# Designing a minibinder for a Nitrosopumilus C2H2-type domain protein

This site mixes greasy side chains, acidic groups and polar backbone. How can a binder cover the first without stranding the others away from water?

The target is a C2H2-type domain-containing protein from Nitrosopumilus, possibly a single domain of it: MKNKISQVLIQTKFKKIAGVLAHFSLDHSSVEPESFCALGVLYHNTGKMSSKNNWEELDVRGDFKMLHENYGITREQYRKLYNCPACDKSEFGLNEFLIHLNDFHDPKTRLEGVIPFTFKEIGQILEKEGL

The starting 94-residue minibinder is: QYARARLSVRDGGRTYVKMEVIKPGVTPEEIRAQLRALKAKYKAKDLAELVLALAAKPEDARRHGVLVSRDSPEEARREAEREGLPFAIAIRED

Backbone model:
């Protein structure tokens, strides 16, 4: 049985970051990121990102394959147009929706009127969409 | 349209954000080959070391297709795109 992407985000304890999949610190770990965006958490949860090279070789054009193979996301779900519940931005494909919910609604966003989201809140939004 | 693969590295009081300028017709394999060549040129064992080595020598990085900038990541990306460079590194002081 495959976990839903919503449940992965609701349950994660990883630190959230905007603008990148994964953030590396040179202090003590040469191979493990210390924080992720929402999509980065989903990649990490696959159990297939155990080496630094795996992270370095990612390309956005592979995101559907990852979501399909590991979470059962269908082509229909991926191409569906989603609307943000907290702003007037709309008609996101799933990839862009994940990026929008993470990056635009980040605590470091200083735009007036922007409501920040935690990973749990992003997961709850996805859960309402059946994801 | 598609999320671009981006990584950041913190070292001391600076954060370095690496960006790829995606061009029509350039395959993921070509991008990975360019990165491997850069790592070999700069004797970097991984992307973090490469990013730091490129940032230390901006003029040399530019000759090898990497714009090093202290502008915002989006401004750095636009400048690299305008100049036809496949990569950009934005540097932020903490």
């Amino acid at each position: 049985m495959k976990n839903k992407i919503s449940q992965v985000l609701i349950q994660t304890k990883f630190k959230k970051i905007a603008g990148v999949l994964a953030h590396f610190s040179l202090d003590h770990s040469s191979v493990e990121p210390e924080s992720f965006c929402a999509l980065g958490v989903l990649y990490h949860n696959t159990g297939k990102m155990s080496s630094k090279n795996n992270w370095e070789e990612l390309d956005v054009r592979g995101d559907f394959k990852m979501l399909h193979e590991n979470y059962g996301i269908t082509r229909e779900q991926y191409r569906k147009l989603y609307n943000c519940p907290a702003c007037d931005k709309s008609e996101f494909g799933l990839n862009e929706f994940l990026i929008h919910l993470n990056d635009f609604h980040d605590p470091k966003t200083r735009l007036e009127g922007v409501i920040p989201f935690t990973f749990k809140e992003i997961g709850q939004i996805l859960e309402k969409e059946g994801l | 349209q598609y999320a671009r693969a981006r990584l950041s590295v913190r070292d001391g009081g600076r954060t370095y954000v690496k960006m790829e300028v995606i061009k029509p017709g350039v395959t993921p394999e070509e991008i990975r080959a360019q990165l491997r060549a850069l790592k070999a040129k700069y004797k970097a064992k991984d992307l973090a070391e490469l990013v730091l080595a490129l940032a230390a020598k901006p003029e040399d990085a530019r000759r090898h297709g990497v714009l090093v900038s202290r502008d915002s990541p989006e401004e750095a990306r636009r400048e690299a795109e305008r100049e036809g460079l496949p990569f950009a590194i934005a540097i932020r002081e903490d």

All structures and binding outcomes here are computed, not measured. Each variant changes the binder and is compared with the parent sequence, the best so far, which stays unless a replacement is named.

## 1. L52A

Problem: The starting binder has no reliable pose, so its L52, in helix 2, has no known partner. What does L52A do?

Solution: Predicted binding is reduced. The pose remains uncertain, leaving no contacts to explain why.

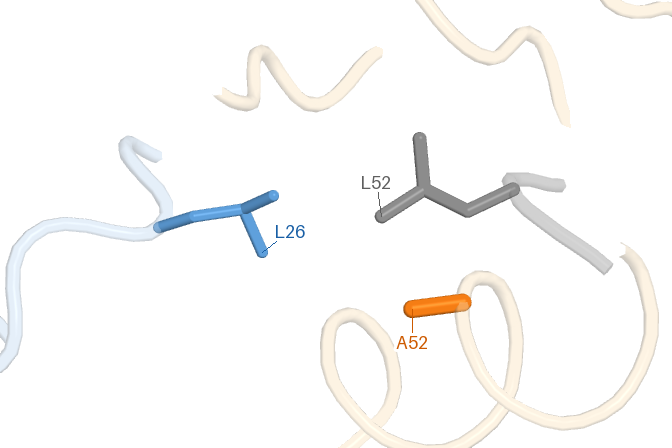
L52A near target L26, with the old side chain gray, the new one orange and target residues blue. In every panel, a dashed line is a polar contact in that particular model; the description keeps to bonds found in a majority of the models.

## 2. Q1H+R4Y

Problem: Binder loop residues Q1 and R4 also lack defined contacts. How does Q1H+R4Y fare?

Solution: The pair reduces predicted binding. No clear pose emerges, and neither change can be singled out.

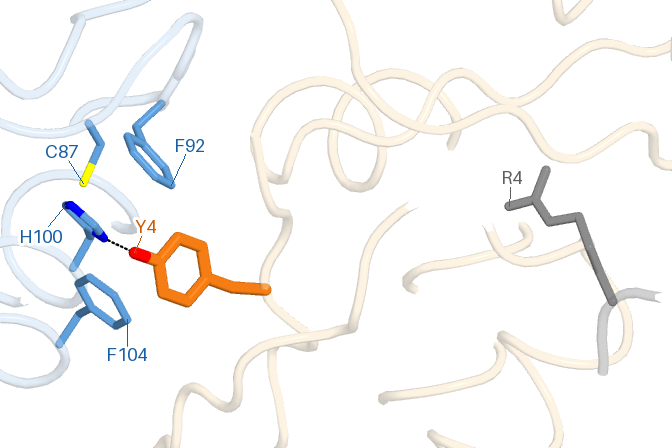
R4Y in an overlay with target C87, F92, H100 and F104.

## 3. D11S

Problem: Binder D11, in strand 1, has no established partner. What follows from D11S?

Solution: Predicted binding is greatly improved, and this becomes the parent sequence. The binder now docks, with S11 grazing target L26 and D27. Removing a negative charge beside D27 plausibly eases the approach.

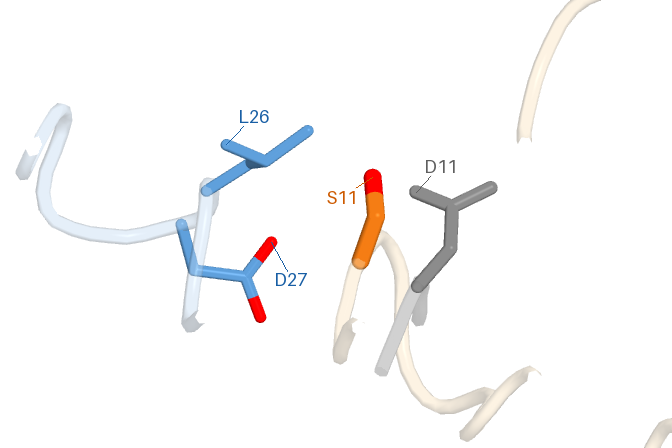
D11S beside target L26 and D27.

## 4. T15S

Problem: Binder T15, in strand 2, brushes target H23. What happens with T15S?

Solution: Predicted binding is reduced. Serine still brushes H23, but binder R4 and L35 lose their packing against target I99 and E56, respectively. Threonine's branched side chain may help hold the strand in shape.

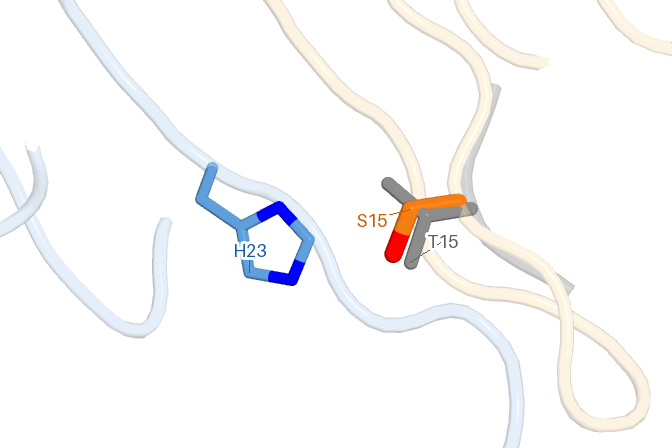
T15S beside target H23.

## 5. L7I+D46M

Problem: Binder L7, in strand 1, nestles against target A22, F24, W55 and E56, while binder loop residue D46 forms a salt bridge with target K52. What does L7I+D46M do?

Solution: Predicted binding is sharply reduced, and the pose becomes uncertain. Isoleucine's different branching, the removal of aspartate's charge, or both could be responsible.

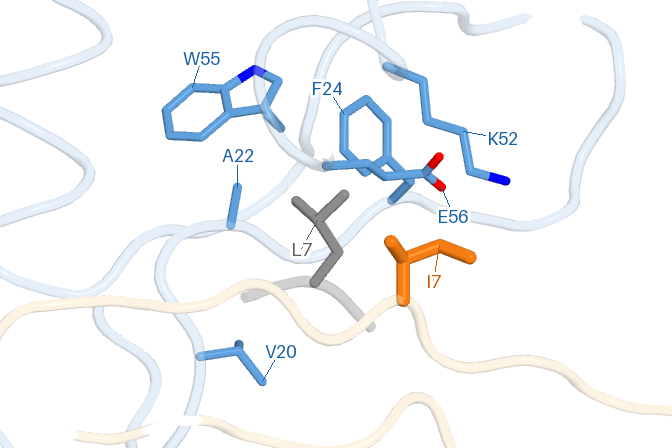
L7I with target A22, F24, W55 and E56.

## 6. E20L

Problem: Binder E20, in strand 2, lies near the like charge of target D59. How does E20L fare?

Solution: Predicted binding is greatly reduced, with no dependable pose. Removing an apparent repulsion is not enough, and the contacts do not explain the loss.

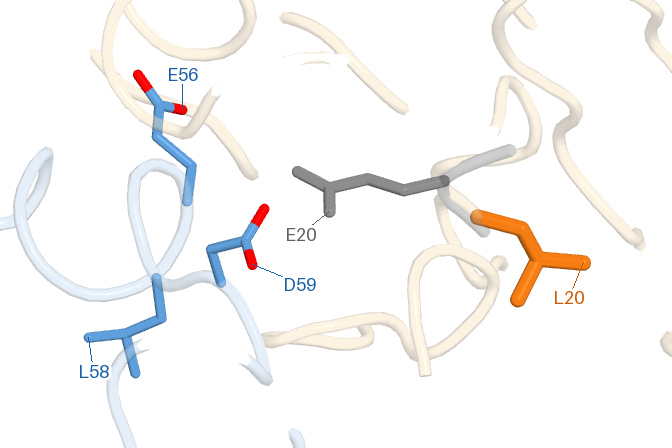
E20L in an overlay with target E56, L58 and D59.

## 7. R4V+R6A

Problem: In the binder's opening loop, R4 rests on target I99 and forms a salt bridge with D103. Binder R6 lies against target L21 and V60 and hydrogen-bonds, backbone to backbone, with L21 and A22. What follows from R4V+R6A?

Solution: The pair strongly reduces predicted binding, and docking becomes unreliable. Shorter, neutral side chains probably sacrifice reach and charge, though their separate effects are unknown.

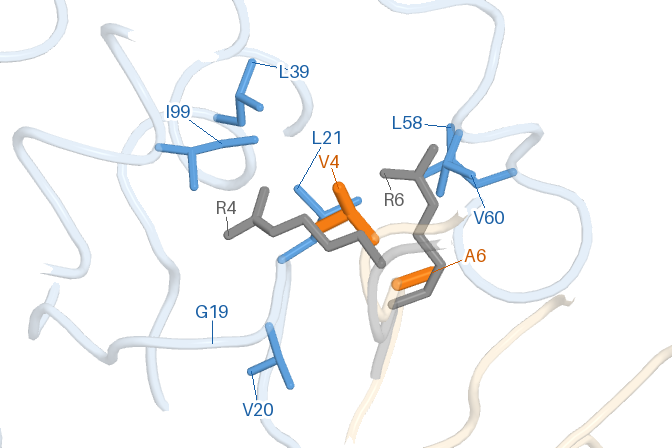
R4V and R6A with target L21, V60 and I99.

## 8. T15A

Problem: Binder T15 only skims target H23. What does T15A do?

Solution: Predicted binding is greatly reduced, and no clear pose remains. Alanine lacks both branching and a hydroxyl, so its faring worse than serine fits a structural role for threonine.

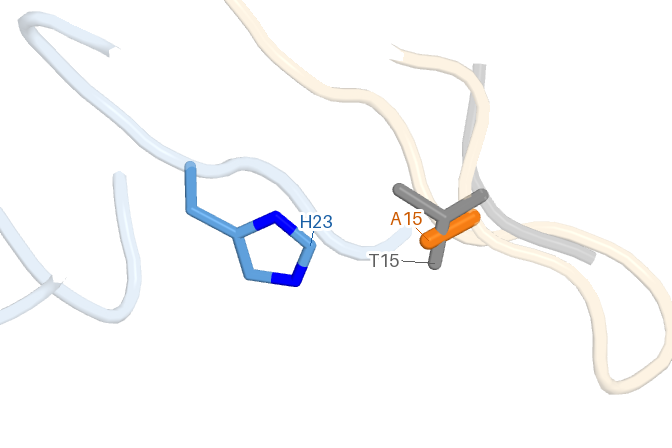
T15A beside target H23.

## 9. E20V

Problem: Binder E20 sits close to the acidic target D59. What happens with E20V?

Solution: Predicted binding is reduced. V20 has no lasting target contact. Binder R10 and P28 lose their packing on target S25 and D59, respectively, and binder R36 loses its salt bridge to target E57. Valine's preference for strands may explain why it costs less than leucine.

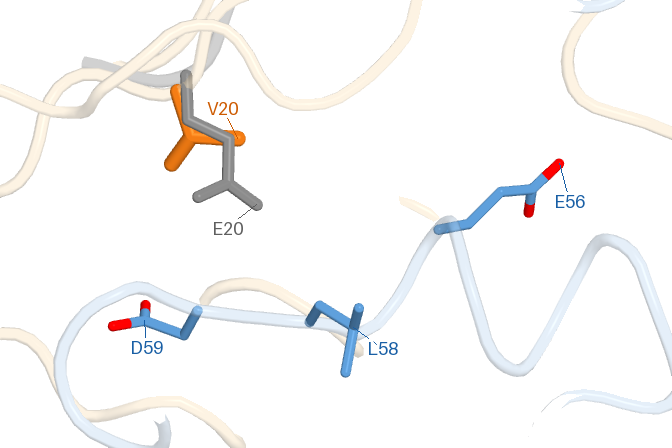
E20V near target E56, L58 and D59.

## 10. R10V

Problem: Binder R10, in strand 1, pairs its backbone with target F24 and L26, leans on S25 and forms a salt bridge with D27. How does R10V fare?

Solution: This change reduces predicted binding. Valine keeps the backbone bonds and contacts target H23 and S25, but cannot pair with D27's charge, a likely cost. Binder L35, K39 and D46 also lose contacts.

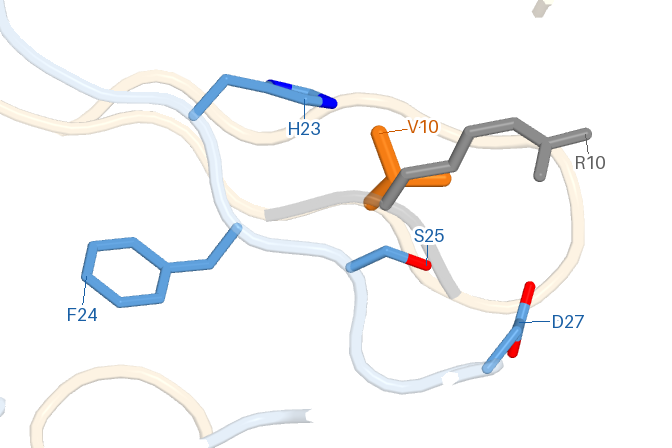
R10V with target H23, F24, S25 and D27.

## 11. A5V

Problem: Binder loop residue A5 lightly touches target G19, V20 and L21. What follows from A5V?

Solution: Predicted binding is sharply reduced, leaving the pose unresolved. A branched side chain may crowd the target or restrict the loop.

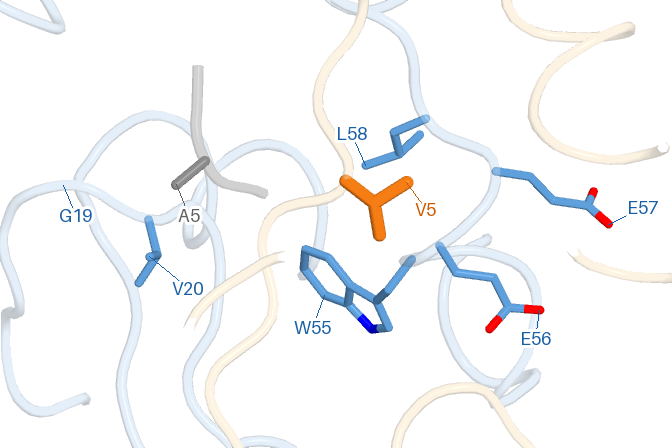
A5V in an overlay with target G19, V20 and W55.

## 12. S11D+K18L

Problem: Binder S11 grazes target L26 and D27, and binder K18, in strand 2, grazes target E56. What does S11D+K18L do?

Solution: Predicted binding is reduced. D11 brushes only L26, and L18 has no consistent partner. Salt bridges appear from binder R10 to target E34 and binder E20 to target R61, but binder R6 and L7 lose packing. Both changes make the binder more negative near acidic residues, a plausible cost, although aspartate at 11 evidently still permits a pose.

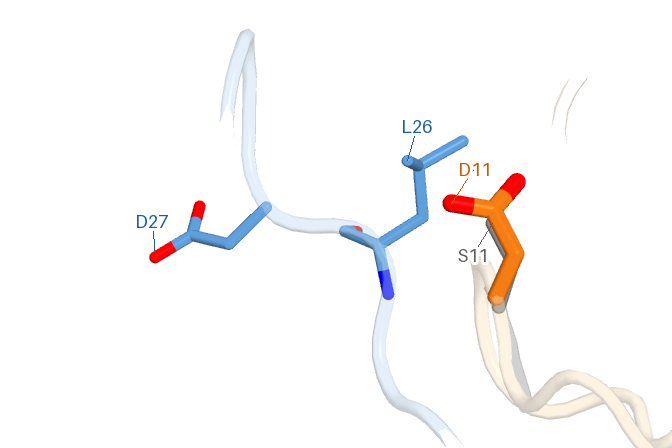
S11D beside target L26 and D27.

## 13. Y2V+L7A

Problem: Binder loop residue Y2 has no regular partner, while L7 contacts target A22, F24, W55 and E56. What happens with Y2V+L7A?

Solution: The combination reduces predicted binding. V2 also lacks a partner, and A7 merely skims target V20, A22 and F24. Underfilling leucine's space is a likely cause, though Y2V may contribute.

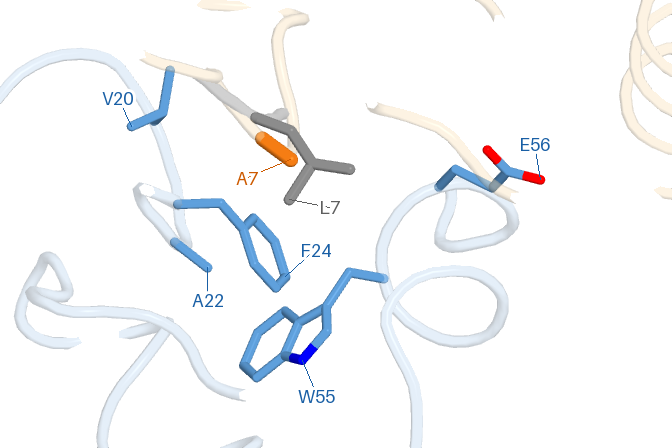
Y2V+L7A at position 7, with target V20, A22, F24 and W55.

## 14. L7E+L47G

Problem: Binder L7 occupies that same patch, and binder L47, in helix 2, rests on target E56. How does L7E+L47G fare?

Solution: Predicted binding is greatly reduced, with no trustworthy pose. Glutamate would bring charge among greasy groups and near E56, while glycine removes packing and may loosen the helix. Either could matter.

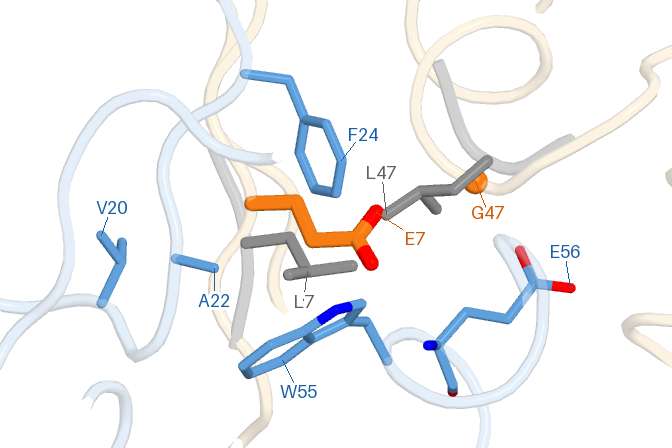
L7E and L47G in an overlay with target F24, W55 and E56.

## 15. R10I

Problem: Binder R10 bonds to the target backbone, touches S25 and pairs with D27. What follows from R10I?

Solution: Predicted binding is strongly reduced, and docking turns uncertain. Like valine, isoleucine cannot form the salt bridge, but the contacts do not explain its heavier cost.

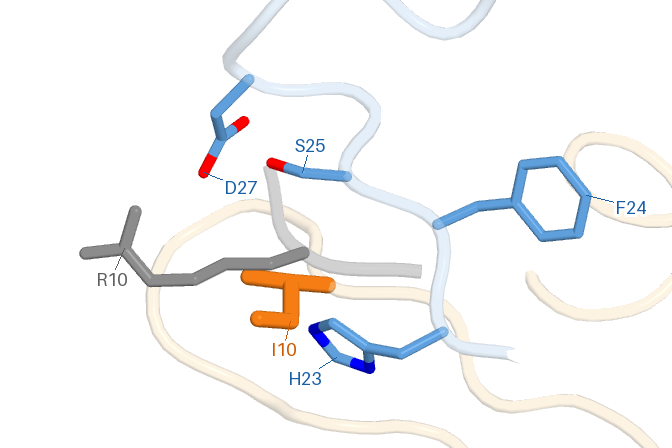
R10I with target H23, F24, S25 and D27.

## 16. A5G+V9Y

Problem: Binder A5 skims target G19, V20 and L21, while binder V9, in strand 1, lies against target L26. What does A5G+V9Y do?

Solution: Predicted binding is greatly improved, and both changes enter the parent sequence. Y9 covers target F24 as well as L26, and G5 brushes V60. Binder Y2 gains packing on target I99 and binder R6 on V20, while the R4–I99, R6–V60 and R10–S25 binder–target contacts fade. The ring may cover more greasy surface and glycine may let the loop resettle, but neither is tested alone.

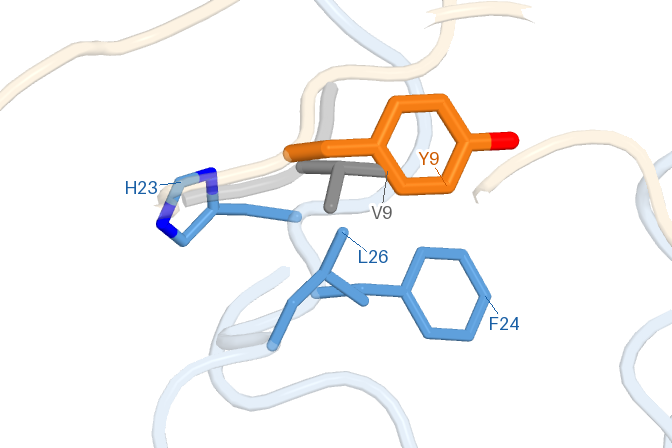
V9Y with target H23, F24 and L26.

## 17. P28A

Problem: Binder P28, in helix 1, sits against target D59 and R61. What happens with P28A?

Solution: Predicted binding is essentially unchanged, so proline stays. Alanine keeps only the D59 contact, suggesting that packing on R61 adds little.

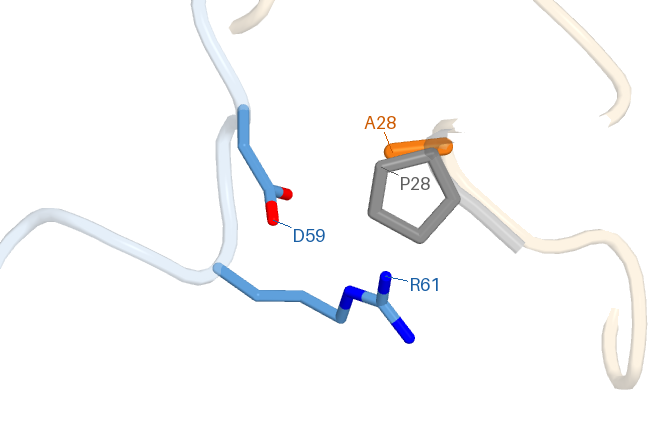
P28A beside target D59 and R61.

## 18. L7F

Problem: Binder L7 now contacts target A22, W55 and E56. How does L7F fare?

Solution: Predicted binding is reduced. The ring reaches target L21, A22, F24 and W55 but leaves E56, and binder R32 loses its hydrogen bond to target E57's backbone. The added bulk may shift the binder.

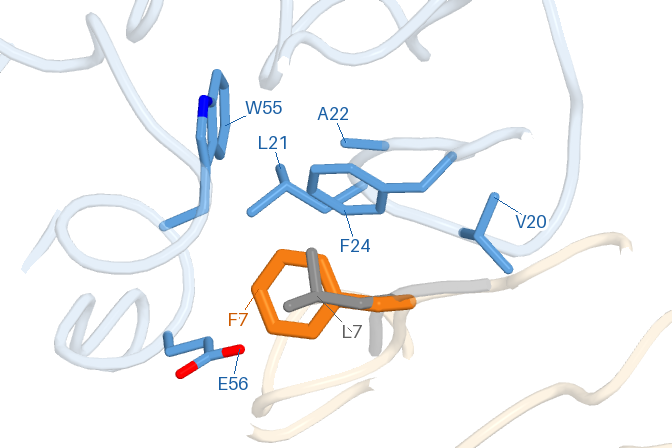
L7F with target L21, A22, F24, W55 and E56.

## 19. Y9T+R10K

Problem: Binder Y9 covers target F24 and L26, and binder R10 hydrogen-bonds to their backbone. What follows from Y9T+R10K?

Solution: The pair sharply reduces predicted binding, and no firm pose survives. Lysine retains the charge, so the missing ring is a plausible cause, but the effects cannot be separated.

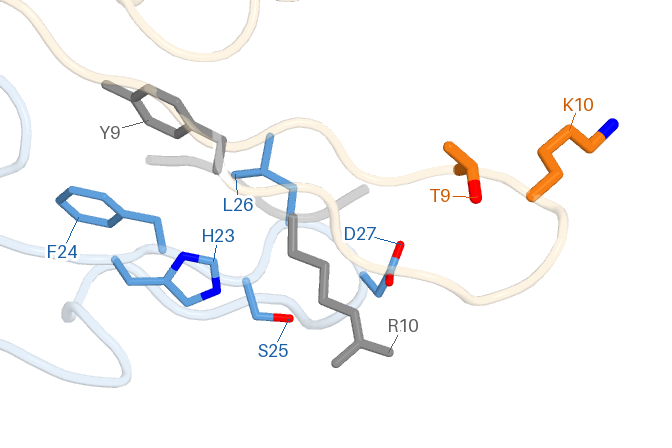
Y9T and R10K in an overlay with target F24, S25, L26 and D27.

## What this target wants

The best design is variant 16, carrying A5G+D11S+V9Y: QYARGRLSYRSGGRTYVKMEVIKPGVTPEEIRAQLRALKAKYKAKDLAELVLALAAKPEDARRHGVLVSRDSPEEARREAEREGLPFAIAIRED

Its modelled interface is confident, and its predicted binding is greatly improved over the start.

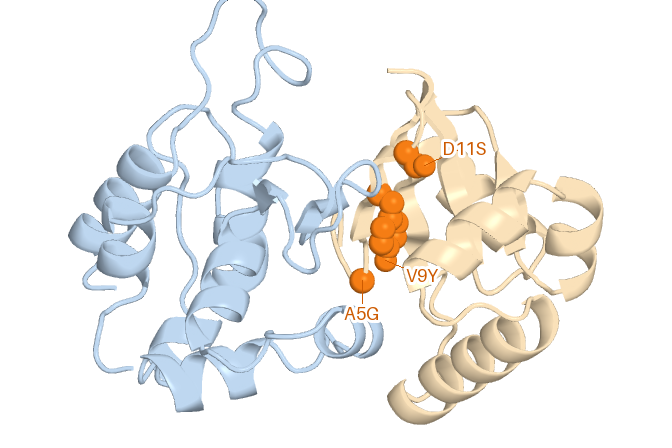
The final complex, with the target pale blue, the binder pale orange and changed side chains as orange spheres.

The predictions favor a binder strand paired along the target's own, with the backbones of binder R6, S8 and R10 bonding to target L21, A22, F24 and L26. On the binder, they favor leucine at 7 against target A22 and W55, tyrosine at 9 over F24 and L26, and a small, neutral residue at 11 near D27. The favored loop has glycine at 5, tested only together with Y9, and lays Y2 on target I99 and F104.

Around this core, binder K39 and L47 engage target E56, binder R32 meets E57, and binder A48 and L52 cover L26. Position 28 tolerates alanine.

The predictions disfavor extra bulk at binder positions 5 and 7, greasy replacements for R10 or E20, and trimming T15. Paired changes also caution against shortening R4 and R6, shrinking L7 or Y9, and adding negative charge near target D27 or E56.